# Designing a minibinder against an archaeal DsrE family protein

Target, a DsrE family protein from Archaea: MLILITEAPYGSEDAYAGFRAALMTAVNGMKTSVLFMDDGVYNLIDKQHPVDAPSNLKEIKILRGLDVEIYCMKNGLEKRGVKLPEYVKVVDNISELVLKNEVILTF

Starting binder: PPLTPEEAARNAPVTRFEGRPVVDGRPFVDFLRDFHDAAERAAGGDPRAFRRELQRAGREFIALVEAAAS

Backbone model:
């Protein structure tokens, strides 16, 4: 299953719904991939202040512990200046991910 | 010559649920929130119970997605 996260973490429930979907499929052993694109790349910001602010990287690390593959669109990254964690795979387009998955959920 | 990955992806039979997919008159976003909140509530702060309840909720979510995809 491929989960596209297109919404930034700030004030939107759609990005959280994407994390919940990925978590639920992965804990049941379904092969699950997440692709961050458009404003969704802001979920990957490593510069979130360490004091008291929850980090979306914590949720992503939980997914990594469940063998979820994490991808980011190159063009979304370049337009937004986001520095990526080392485990995030950068892709130029979604083609190979689409070919590997029969179901795609967009959030 | 064989298709490029981009050409093959355009022709691939893939089911897409964009925006707010709806099953039984309810959006997936609402199901996901309700299932996750129920799992947290049932777990009562116990991480092993949370994982177990989340697996149960996840099986229901997967069944809804598969039914909607057919």
């Amino acid at each position: 299953m491929l989960i596209l996260i297109t919404e930034a973490p700030y004030g939107s429930e759609d990005a959280y719904a994407g994390f919940r979907a990925a978590l639920m499929t992965a804990v049941n052993g379904m092969k699950t991939s997440v692709l961050f694109m458009d404003d969704g790349v802001y979920n990957l910001i490593d510069k979130q202040h360490p004091v008291d602010a929850p980090s979306n990287l914590k949720e992503i690390k939980i997914l990594r512990g469940l063998d979820v593959e994490i991808y980011c669109m190159k063009n979304g990254l370049e337009k937004r200046g986001v520095k990526l964690p080392e485990y995030v795979k950068v892709v130029d387009n979604i083609s190979e991910l689409v070919l590997k998955n029969e179901v795609i959920l967009t959030f | 010559p064989p298709l490029t990955p981009e050409e093959a992806a355009r022709n691939a039979p893939v089911t897409r649920f964009e925006g707010r997919p709806v099953v039984d008159g309810r959006p997936f976003v609402d199901f996901l929130r309700d299932f996750h909140d129920a799992a947290e509530r049932a777990a009562g702060g116990d991480p092993r119970a949370f994982r177990r309840e989340l697996q149960r909720a996840g099986r229901e979510f997967i069944a809804l997605v598969e039914a909607a995809a057919s």

Every structure and outcome below reflects a computer prediction of the interface, and none was measured in a laboratory.

## The binder's helices and first strand

The first design made the replacement L54F. In the binder's third helix, Leu54 lay against target Leu23, Met24 and Val27. The predicted effect was negative. Phe54 reached the same residues, but the binder shifted and lost backbone hydrogen bonds to target Ile104 and Thr106. The larger, stiffer ring may have suited this hydrophobic patch less well.

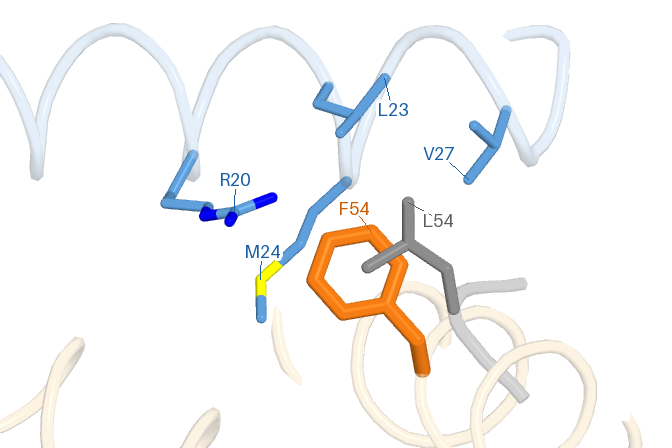
L54F near target Leu23, Met24 and Val27, with the old side chain gray, the new one orange and target residues blue. Throughout, dashed lines are the polar contacts of just the one model drawn; a bond that most other predictions lack is treated as absent in the text.

H36N changed a second-helix histidine that rested on target Arg20. This was computed to be unfavorable, and no reliable binding arrangement emerged. A small amide may be a poor substitute for a ring lying along an arginine.

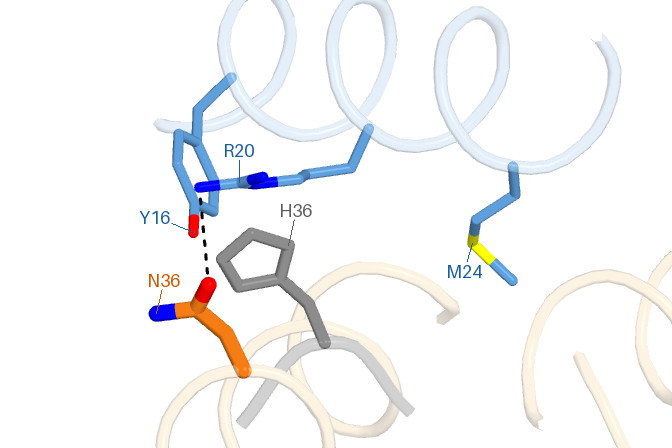
H36N near target Tyr16, Arg20 and Met24.

V14Y/L32Q/L54K altered binder Val14, which touched target Glu102 and Ile104; Leu32, which touched Ala17, Arg20, Ala21 and Phe107; and Leu54 on its patch. The predicted effect was strongly negative, leaving the binder's placement uncertain. Putting polar groups in place of two leucines plausibly cost hydrophobic packing, though no single replacement could be blamed.

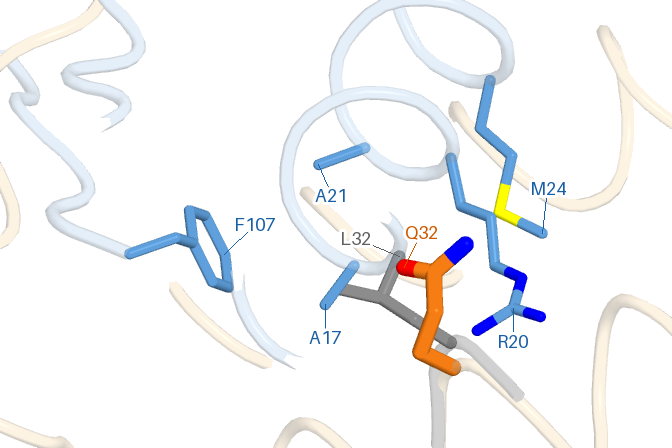
L32Q, overlaid on the baseline pose, near target Ala17, Arg20, Ala21 and Phe107.

Binder Phe28, which contacted target Leu105, was changed by F28L. The prediction was essentially unchanged. Leu28 only grazed Leu105 and Phe107, suggesting that the ring had contributed little.

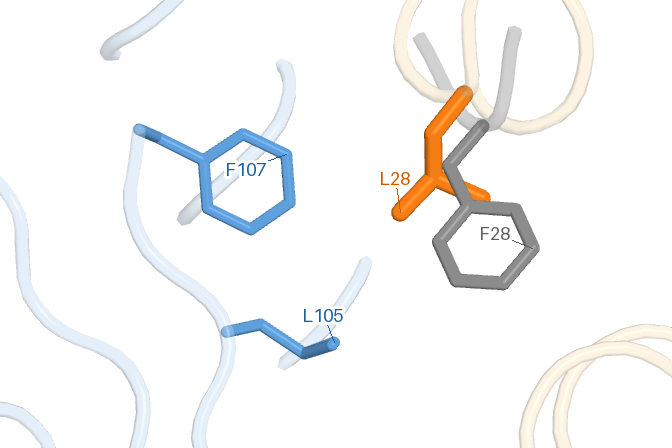
F28L near target Leu105 and Phe107.

V14N/F35T/L54D again replaced binder Val14 and Leu54, along with Phe35, which covered target Met24. The combination was computed to be highly unfavorable and gave no dependable pose. All three replacements added polarity, and two removed cover from Met24, a likely cause that was not tested separately. The starting binder remained the baseline.

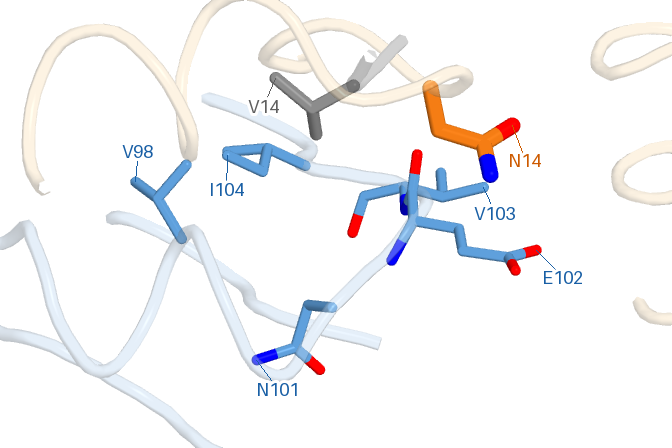
V14N, overlaid on the baseline pose, near target Glu102, Val103 and Ile104.

## The loop by the target's last strand

G25A added a methyl group to a binder loop residue that had no consistent target contact. The predicted effect was large and positive, and this design became the baseline. Ala25 formed a backbone hydrogen bond with target Thr106 and leaned on Phe107.

The binder also moved. Its first strand lost backbone bonds to target Ile104 and Thr106, while binder Phe17 left Leu105 for Ile94 and Val98, and binder Glu18 hydrogen-bonded to Ser95. In this pose, the binder's second strand paired with Ile104 and Thr106. Alanine allows fewer backbone conformations than glycine, so it may have steadied the loop for that pairing.

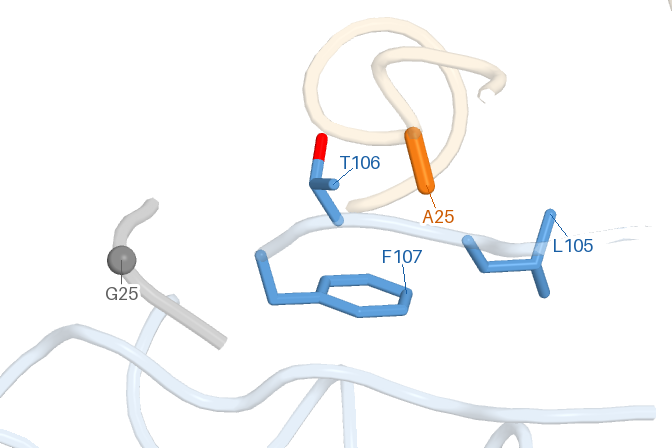
G25A, with the old binder overlaid on the new pose, near target Leu105, Thr106 and Phe107.

## Around the rim

H36Y returned to the binder histidine on target Arg20. The predicted effect was neutral. Tyr36 kept the contact, which, taken with the asparagine result, suggested that either flat ring could serve.

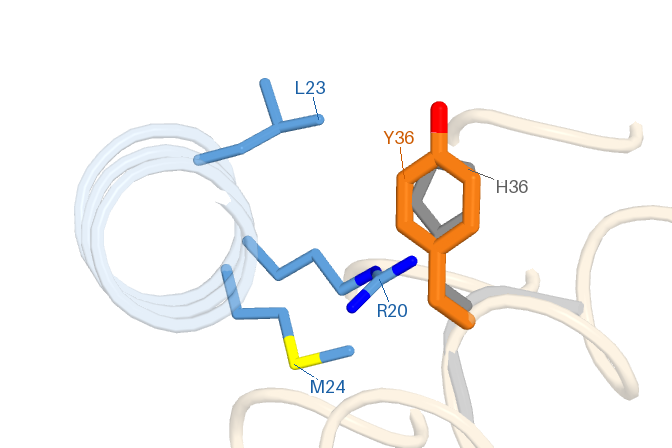
H36Y near target Arg20, Leu23 and Met24.

Near the binder's C-terminus, A69S replaced an alanine touching target Val103. It was computed to make little difference. Ser69 still touched Val103, so this probably peripheral site accepted a small polar group.

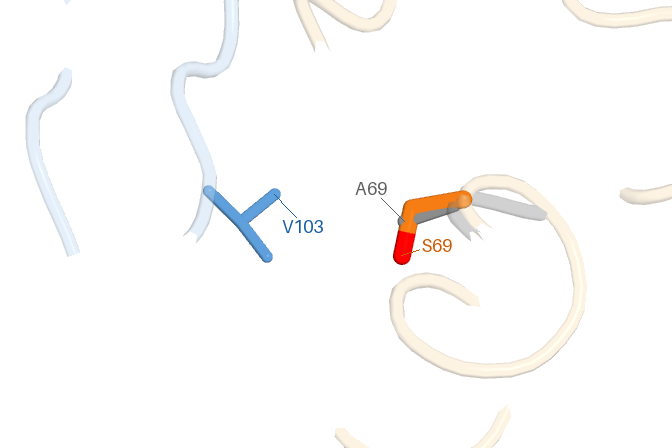
A69S near target Val103.

The next design was E18F/F50Y/Q55E. Binder Glu18 hydrogen-bonded to target Ser95 and contacted Val98 and Leu99, while Phe50 had no regular partner. Gln55 rested on target Val27, bonded to its backbone, and used its own backbone to bond to Asn28. Together, the replacements were computed to be neutral. Phe18 lay on Ser95 and Leu99 without the hydrogen bond, Tyr50 brushed target Leu23, and Glu55 lost the bond to Val27. Either those bonds mattered little or the changes offset one another.

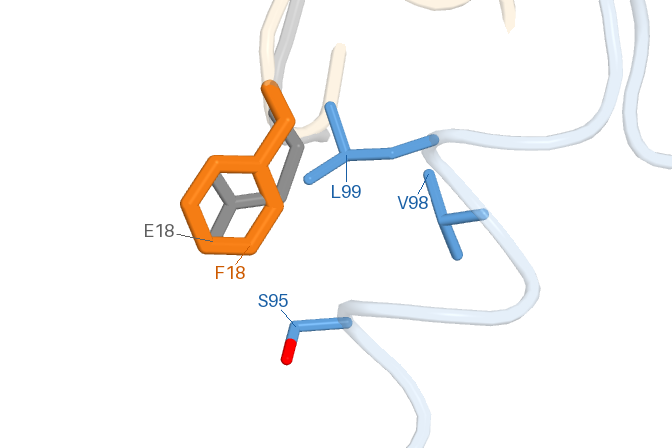
E18F near target Ser95, Val98 and Leu99.

## The third helix and the paired strand

Q55T shortened the binder side chain that reached target Val27. The predicted effect was negligible. Thr55 kept only the backbone bond to Asn28, and binder Asp30 came near the like-charged target Asp14. The contacts with Val27 appeared dispensable.

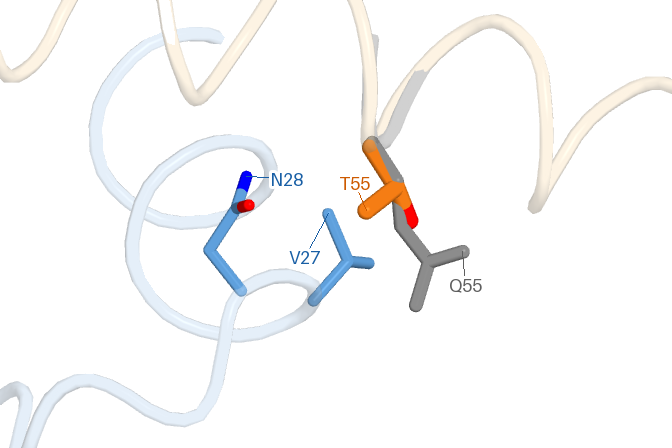
Q55T near target Val27 and Asn28.

V23A/Q55M/V65F combined another replacement of Gln55 with two beside target Leu105. Binder Val23 touched Leu105 while pairing with Ile104 and Thr106, and Val65 touched Met1 and Leu105. This design was computed to be very unfavorable. Ala23 kept the pairing, and Met55 stayed on Val27, but neither Ala23 nor Phe65 contacted Leu105; the phenylalanine met Met1 and Val103 instead. Binder Arg20 also lost target Leu99 and Glu102. Poorer packing around Leu105 was a plausible cause.

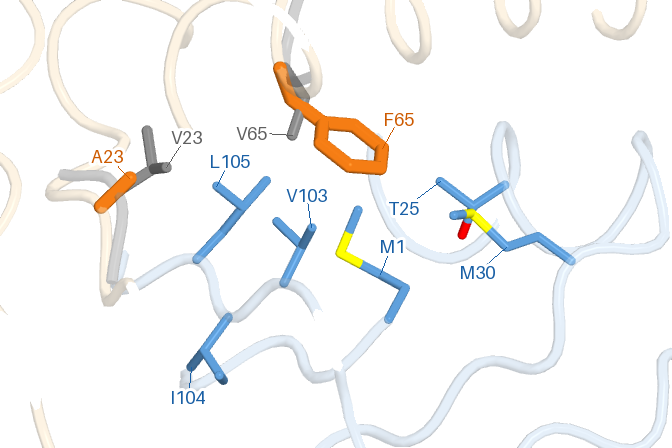
V23A and V65F near target Met1, Val103 and Leu105.

Q55M was then tried alone, replacing the glutamine that bonded to target Val27. The prediction stayed about level with the baseline. Met55 lost that bond but kept its packing on Val27 and its backbone bond to Asn28. This pointed to V23A, V65F or their combination with the other changes as the source of the previous drop.

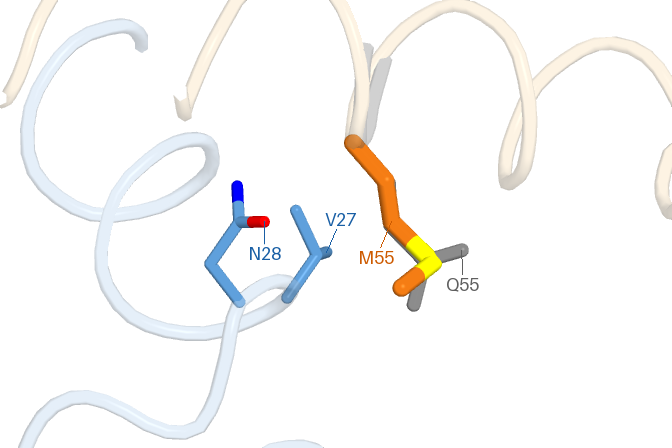
Q55M near target Val27 and Asn28.

V23I/Q55R/E66Y changed binder Val23 on target Leu105, Gln55 on Val27, and Glu66, which only skimmed Met30. The predicted effect was positive, and all three were carried into a new baseline. Ile23 kept the strand pairing and covered Val103 as well as Leu105. Arg55 retained glutamine's hydrogen bonds and added packing on Asn28, while Tyr66 bonded to Glu102 and lay on Val103. Fuller coverage of the target strand may have helped, but the individual contributions were not isolated.

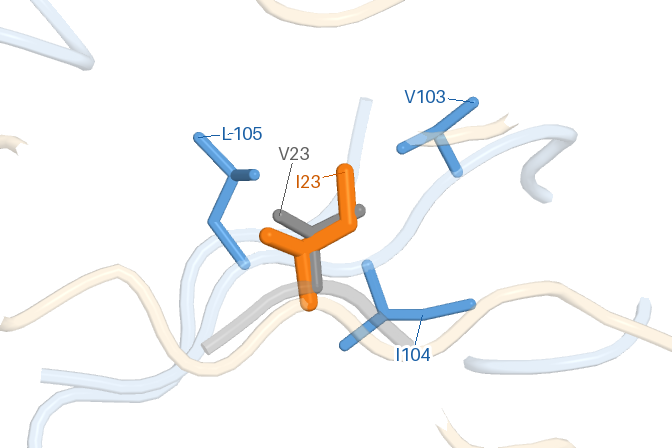
V23I near target Val103, Ile104 and Leu105.

## The first strand and the Met24 patch

In F17D/H36Y/A57V, the residues replaced were binder Phe17 on target Ile94 and Val98, His36 on target Arg20, and Ala57, which lacked a stable contact. The net predicted effect was neutral. Asp17 touched only Val98, Tyr36 stayed on Arg20, and Val57 reached Met24. Binder Glu18 lost its bond to Ser95, and binder Arg20 lost contacts too. The added packing on Met24 may have balanced these losses.

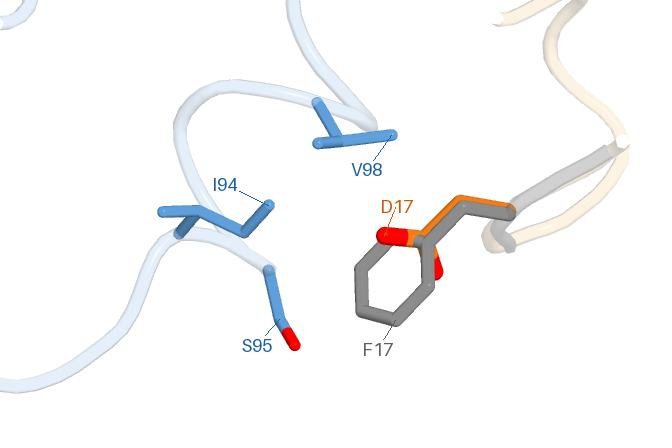
F17D near target Ile94, Ser95 and Val98.

T15H replaced a binder threonine that by now had no lasting target contact. The computed outcome hardly moved. His15 made none either, as expected of a position outside the interface.

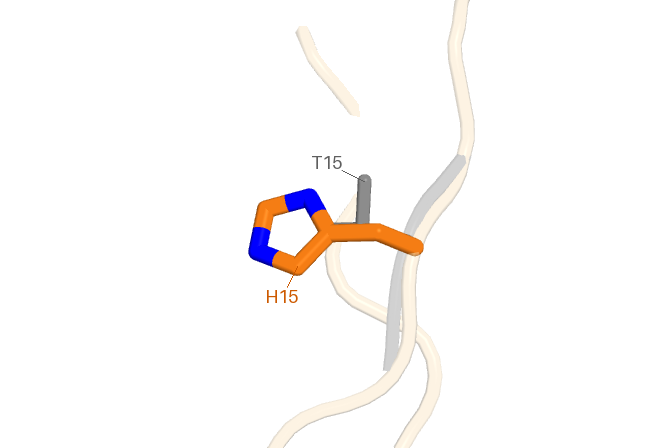
T15H, with no target residue close enough to be drawn.

L54Q put an amide in place of the binder leucine on target Leu23, Met24 and Val27. It was computed to be unfavorable. Gln54 held only Leu23, probably because a polar tip suits this surface poorly. With the phenylalanine result, this suggested that both shape and hydrophobicity mattered here.

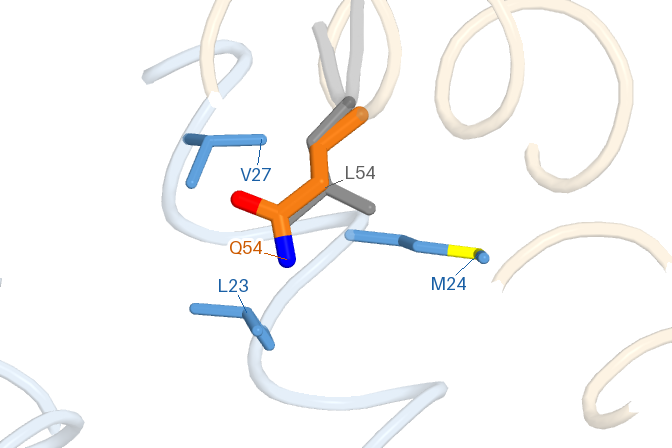
L54Q near target Leu23, Met24 and Val27.

## What this target wants from a binder

The best design carried V23I/G25A/Q55R/E66Y. It was predicted to be far better than the start, with a confidently modelled interface.

Its sequence: PPLTPEEAARNAPVTRFEGRPVIDARPFVDFLRDFHDAAERAAGGDPRAFRRELRRAGREFIALVYAAAS

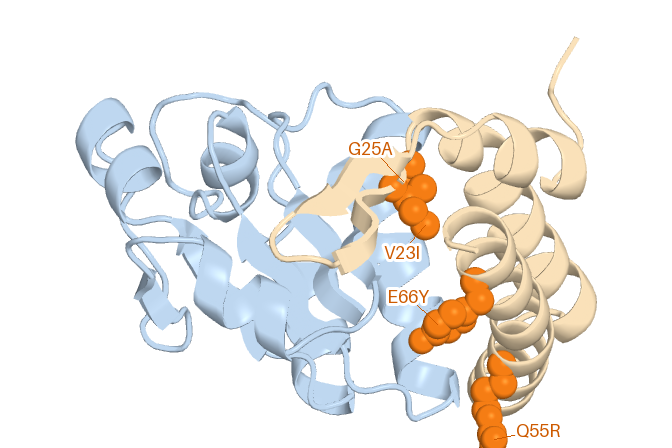
The final complex, with the target pale blue, the binder pale orange and side chains that differ from the start as orange spheres.

The predictions favor backbone pairing with target Ile104 and Thr106, supplied by binder Pro21, Ile23 and Ala25. Alanine in place of glycine at binder position 25 gave the clearest single gain. Branched hydrophobic side chains at binder positions 23 and 65 covered target Leu105, and Tyr66 bordered the same strand.

On the target's helical face, the predictions favor leucine at binder position 54 and a ring at 36 against target Arg20. Binder Leu32, Phe35, Phe61 and Ile62 completed the hydrophobic surface, though none was tested alone. Binder positions 15, 28, 55 and 69 tolerated the single replacements tried.

The predictions argue against a polar residue or phenylalanine at binder position 54, asparagine at 36, and combinations that add polarity over target Met24 or disturb the packing on Leu105.